Client: The target is a bacterial DUF2442 domain-containing protein, possibly just one domain of it, and the binder is a nanobody.

The target sequence is: MPRVVKVEPRADYCLYAKFSDGVEGEVDLSQRLFGPVFEPLREVSLFNQASIDEYGVICWPNGADLAPDALHAQLLAAVSVQR

The starting nanobody is: DVQLVESGGGLVQAGGSLRLSCAASGFTFSSYGMYWGRQAPGKGREWVSGITRYGSLSAYASSVKGRFTISRDNAKNTLYLQMNNLKPEDTALYYCARSDSLFSPLGGQQYWGQGTQVTVSS

What is the site like?

Consultant: The target offers a hydrophobic patch around Leu29, Phe38, Leu66 and Leu71, a nonpolar loop segment at Pro36 and Val37, and a mixed surface bearing the acidic Asp53 and Asp65. Numbering is sequential along each chain and follows no antibody scheme. Every structure and effect on binding here comes from a computational model rather than from measurement.

Client: How does a mutant with S99F and F103M, both in CDR3, fare?

Consultant: Predicted binding is much weaker, so the start remains the working design. The binder's Ser99 only grazes target Val37, while its Phe103 nestles among target Val27, Leu29, Arg32, Leu66, Ala70, Leu71 and Gln74. The mutant has no reliable placement, so crowding at 99 and loss of the ring at 103 are both possible causes.

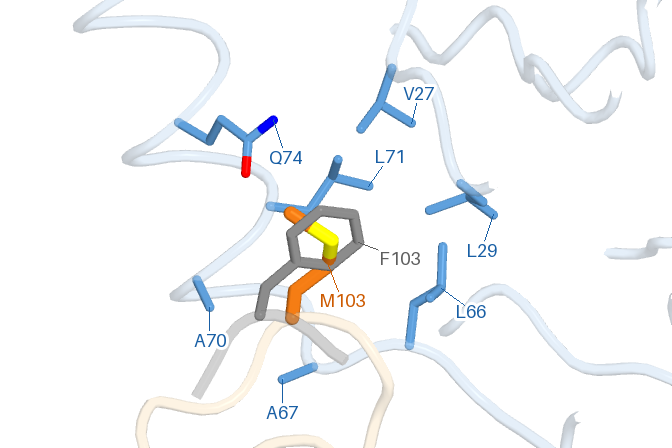
F103M near target Val27, Leu29, Leu66 and Leu71, with the old side chain gray, the new one orange and target residues blue. In every panel, a dashed line is a polar contact in that particular model; only those that persist from model to model count as bonds in the text.

Client: What about S99V alone?

Consultant: It is predicted to be advantageous and enters the working design. Where serine hardly reaches target Val37, valine rests against both Val37 and Phe38. A compact hydrophobic group probably suits these nonpolar neighbors better than a hydroxyl does.

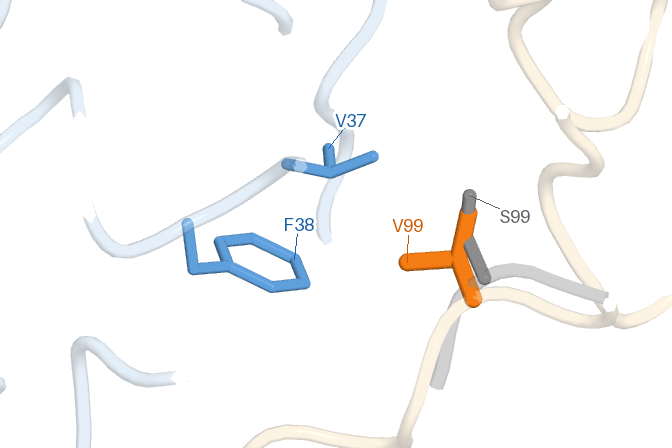
S99V beside target Val37 and Phe38.

Client: And T52I with Y54M, in CDR2?

Consultant: The pair is predicted to be very damaging. In the working design, Thr52 lies against target Gly63 and Asp65, and Tyr54 against target Met1, Tyr55 and Val57. The mutations remove both hydroxyls and an aromatic ring, but the resulting complex is too uncertain to show which loss matters.

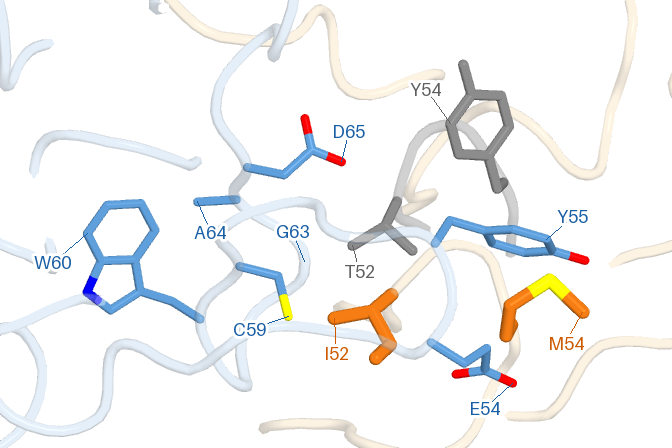
T52I and Y54M with target Tyr55, Cys59, Gly63 and Asp65.

Client: What does L102Y do in CDR3?

Consultant: It weakens predicted binding, so leucine stays. The binder's Leu102 sits against target Leu29, Arg32, Phe38 and Leu66, with a backbone hydrogen bond to Arg32. Tyrosine keeps most of this but trades Phe38 for target Val27, suggesting that the longer, polar-tipped side chain fits the patch less well.

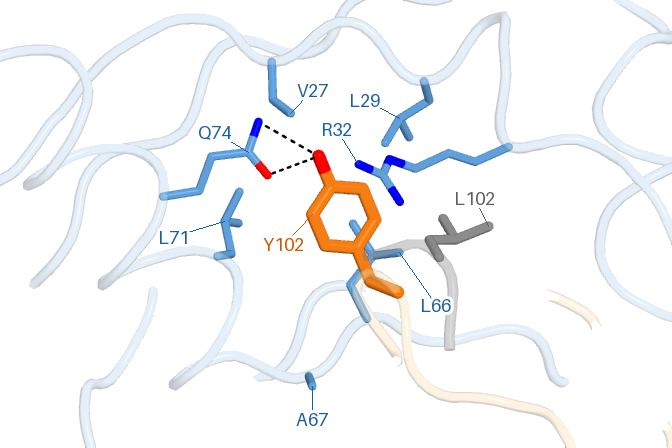
L102Y among target Val27, Leu29, Arg32 and Leu66.

Client: Suppose G33W in CDR1 accompanies Y54M?

Consultant: Predicted binding is far weaker. The binder's Gly33 just brushes target Asp65, so tryptophan may lack room, and methionine again replaces the ring that meets target Met1, Tyr55 and Val57. No dependable complex emerges, and neither mutation can be blamed alone.

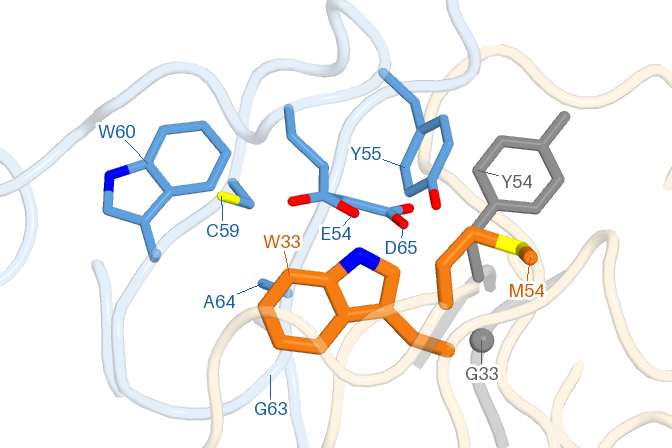
G33W and Y54M with target Tyr55, Gly63, Ala64 and Asp65.

Client: How about S56Y in CDR2?

Consultant: That is predicted to be severely damaging. The binder's Ser56 touches target Asp53 and hydrogen bonds to it, whereas the mutant cannot be placed with confidence. Tyrosine also has a hydroxyl, but presumably holds it too far out, on too bulky a group.

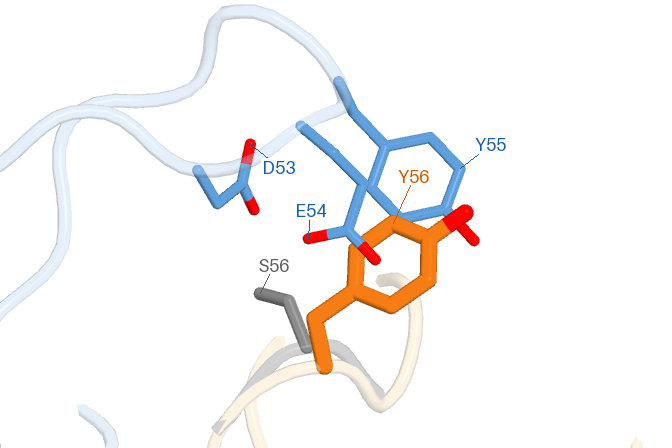
S56Y overlaid on the earlier design's pose, near target Asp53, Glu54 and Tyr55.

Client: And R53N, in the same loop?

Consultant: Predicted binding becomes much weaker. The binder's Arg53 forms a salt bridge and a backbone hydrogen bond with target Asp65, and also leans on target Ala67. Asparagine is shorter and neutral, so the lost charge pairing is a likely cause, though the mutant gives no trustworthy structure to inspect.

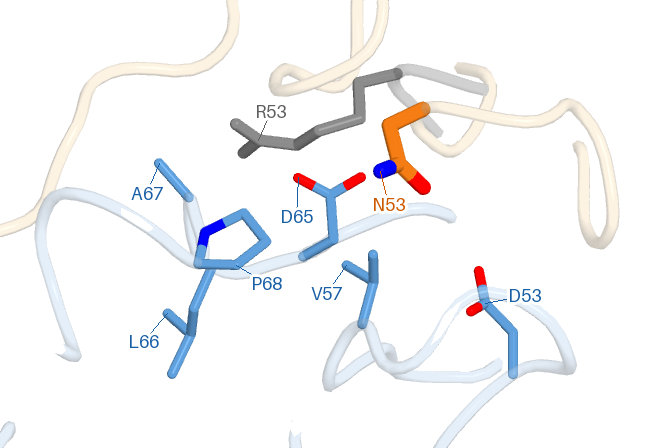
R53N with target Asp53, Asp65 and Ala67.

Client: What comes of L57K in CDR2 plus D100G in CDR3?

Consultant: Predicted binding is much stronger, and both join the working design. The contacts do not explain it: Leu57 meets target Cys59 and Trp60, Lys57 keeps only Cys59, and binder position 100 skims target Phe38 either way. Both mutations make the binder more positive, which might suit an acidic site, but their contributions cannot be separated.

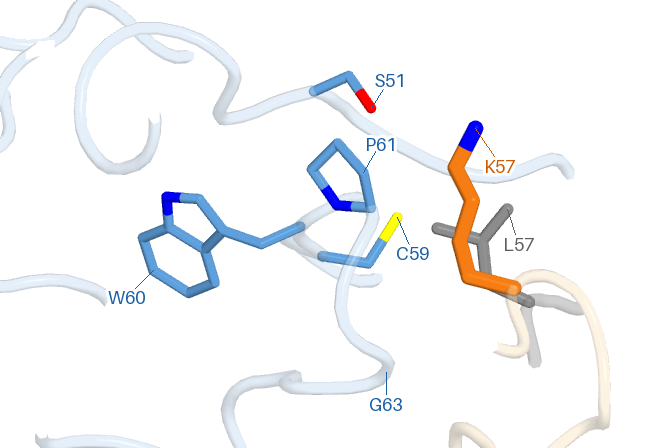
L57K near target Cys59, Trp60 and Pro61.

Client: What if Y35N in CDR1 is combined with L102Y?

Consultant: The combination is predicted to be highly damaging. The binder's Tyr35 covers target Pro36 and Val37, which asparagine scarcely reaches. Tyr102 adds hydrogen bonds to the backbone of target Leu29 and Arg32, yet binder Val99 loses target Phe38 and binder Phe103 loses target Arg32. The new bonds apparently cannot repay the lost packing.

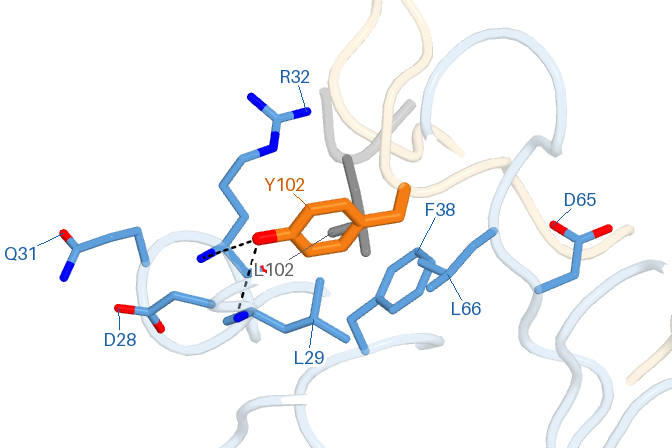
L102Y with target Leu29, Arg32, Phe38 and Leu66.

Client: And A59S in CDR2 with L102D?

Consultant: This mutant's predicted binding is weaker. Ser59 keeps alanine's contact with target Asn62 and adds a hydrogen bond to its backbone. Asp102, however, gives up all of leucine's packing, retaining only the backbone hydrogen bond to target Arg32. A charge at the hydrophobic patch is the likelier culprit.

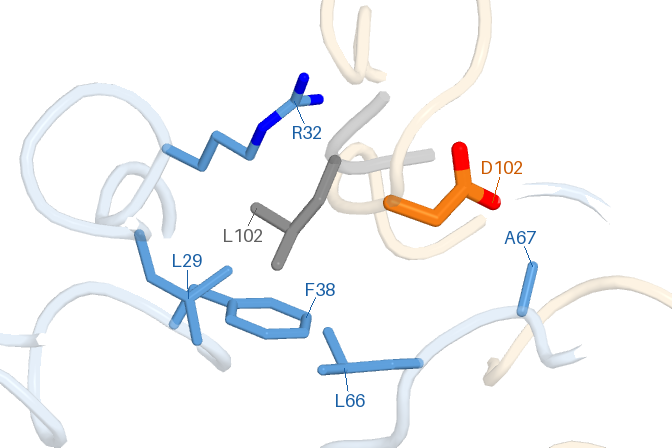
L102D with target Leu29, Arg32, Phe38 and Leu66.

Client: How does L106N in CDR3 fare?

Consultant: It is predicted to be tolerated, with essentially no change, and the working design keeps leucine. Neither side chain makes lasting contact with the target, which probably explains the indifference.

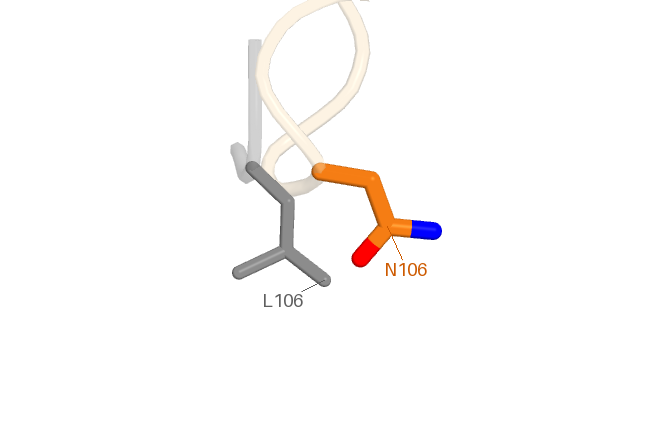
L106N, with no target residue close enough to be drawn.

Client: What about R53I together with F103I?

Consultant: Predicted binding is far weaker. Ile53 preserves the backbone hydrogen bond to target Asp65 and the packing there and on Ala67, but cannot form the salt bridge. Ile103 loses the ring's broad contact with the hydrophobic patch, making only a backbone hydrogen bond to target Arg32. Either loss could matter, and a new contact between binder Ser56 and target Tyr55 does not compensate.

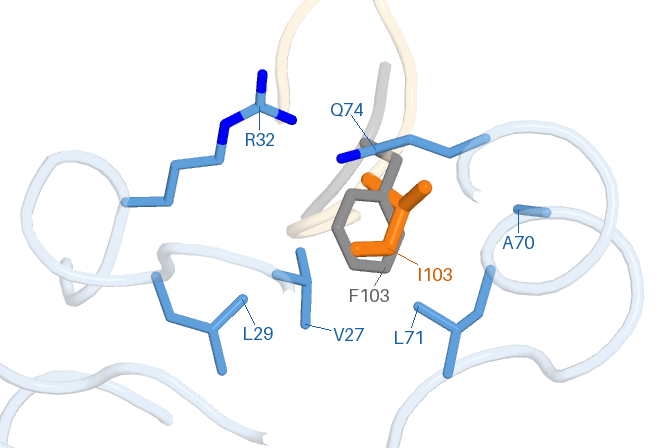
F103I with target Val27, Leu29, Arg32 and Leu71.

Client: And Y35K by itself?

Consultant: It is predicted to be very damaging. Tyrosine's contact with target Pro36 and Val37 gives way to a complex with no reliable arrangement. Aromatic rings stack well on proline, and a flexible, charged lysine is probably a poor substitute.

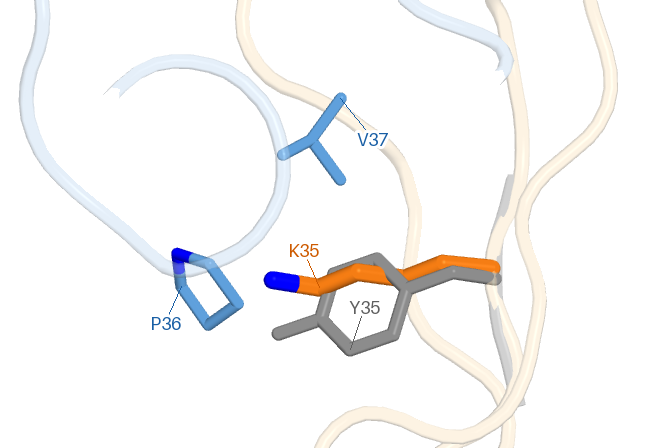
Y35K beside target Pro36 and Val37.

Client: What happens with Y54W?

Consultant: Much weaker binding is predicted. Tyrosine reaches target Met1, Tyr55 and Val57, while tryptophan keeps only Tyr55, and binder Leu102 also loses target Leu29. Being aromatic seems insufficient here, and the larger ring may shift how the binder sits.

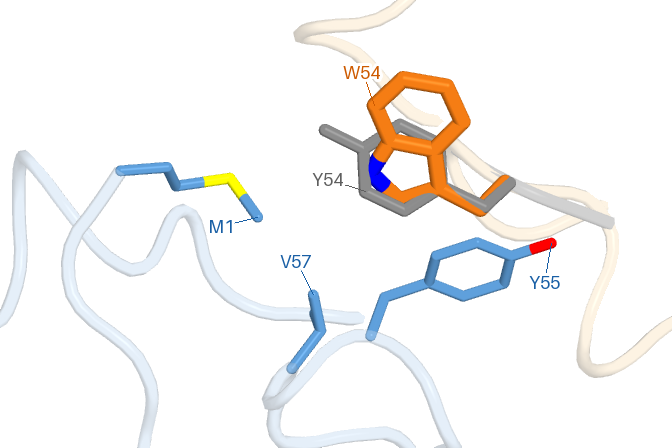
Y54W with target Met1, Tyr55 and Val57.

Client: How about Q110D, late in CDR3?

Consultant: Predicted binding is stronger, so the working design takes Asp110. Glutamine lightly brushes target Gly35 and Pro36, and aspartate brushes only Pro36. These contacts do not account for the gain, which might come from charge or loop shape.

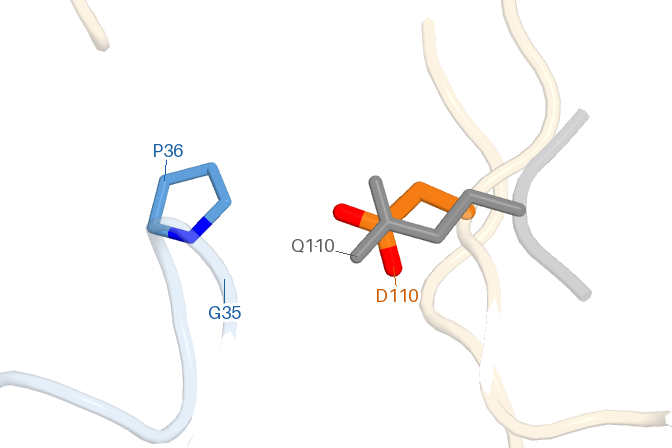
Q110D near target Gly35 and Pro36.

Client: And Y54S with L102I?

Consultant: Together they are predicted to be strongly damaging. Ser54 still touches target Tyr55 and gains a hydrogen bond to target Asp53, but loses Val57. Ile102 keeps leucine's partners, although binder Phe103 slips off target Arg32. The missing ring, the altered branching or both could be responsible.

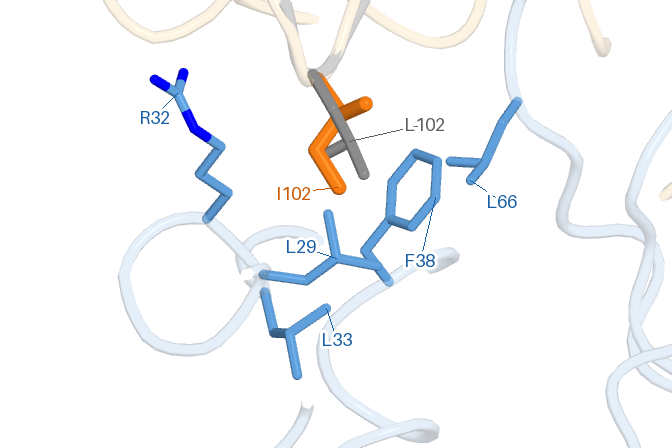
L102I among target Leu29, Arg32, Phe38 and Leu66.

Client: What does D110M do?

Consultant: It makes predicted binding far weaker, so aspartate stays. Asp110 only grazes target Pro36, and the methionine mutant has no dependable placement, so contacts offer little explanation. Across the three residues tried, this position appears to prefer polarity, especially a short acidic group.

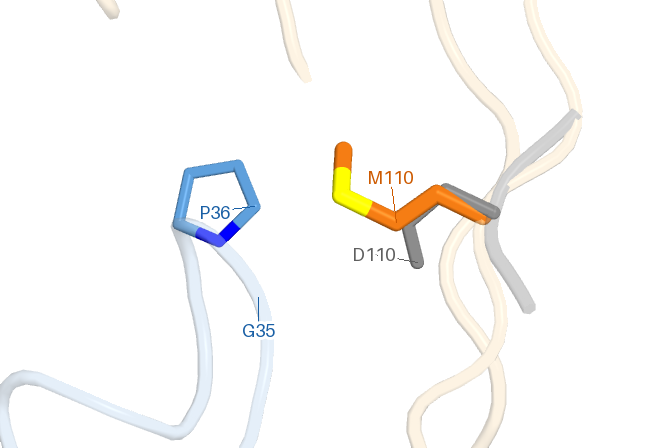
D110M overlaid on the earlier design's pose, near target Gly35 and Pro36.

Client: What about G33H with R53I?

Consultant: That pair is predicted to be severely damaging. Histidine adds bulk where glycine just reaches target Asp65, and isoleucine removes the charge that pairs with that same aspartate. Both are plausible causes, but the modelled complex is too uncertain to judge.

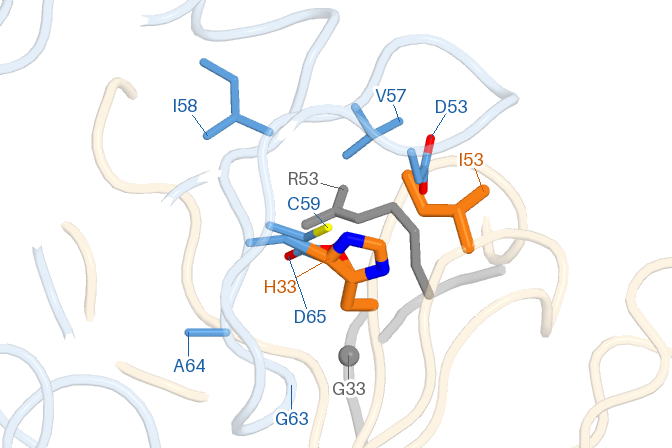
R53I and G33H with target Asp53, Val57, Gly63 and Asp65.

Client: Which design is best overall?

Consultant: The one carrying L57K, S99V, D100G and Q110D. Its predicted binding is much stronger than that of the start, and its interface is modelled with confidence.

Its sequence is: DVQLVESGGGLVQAGGSLRLSCAASGFTFSSYGMYWGRQAPGKGREWVSGITRYGSKSAYASSVKGRFTISRDNAKNTLYLQMNNLKPEDTALYYCARVGSLFSPLGGQDYWGQGTQVTVSS

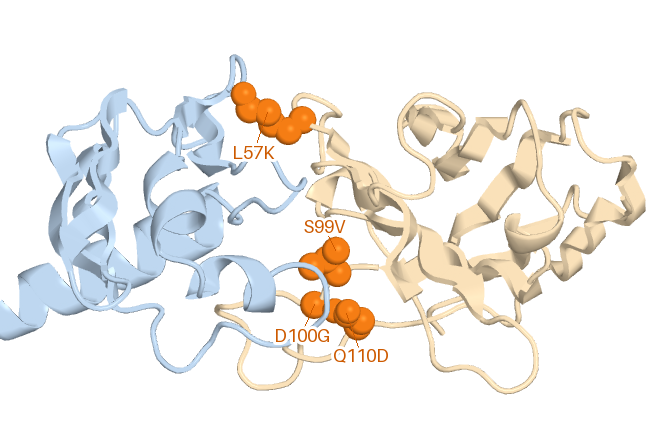
The whole final complex, with the target pale blue, the binder pale orange and side chains that differ from the start as orange spheres.

Client: So what does this target want from a binder?

Consultant: The predictions favor well-fitted nonpolar packing: binder Leu102 and Phe103 on the hydrophobic patch, a compact Val99 against target Val37 and Phe38, and the binder's Tyr35 ring, alongside framework Trp47, on target Pro36. In CDR2 they favor a positive Arg53 for target Asp65, a small hydrogen-bonding Ser56 for target Asp53, and Tyr54 against target Tyr55 and Val57. At the binder's margins, they favor Asp110, and Lys57 with Gly100 as a pair.

They disfavor removing the binder's charge at 53, enlarging 54 or 56, and placing lysine at 35, tyrosine at 102 or methionine at 110. Bulk at 33 or 99, a charge at 102 and loss of the ring at 103 also look risky, though that evidence comes only from double mutants. Mutants that gain hydrogen bonds while giving up nonpolar packing are consistently predicted to bind more weakly.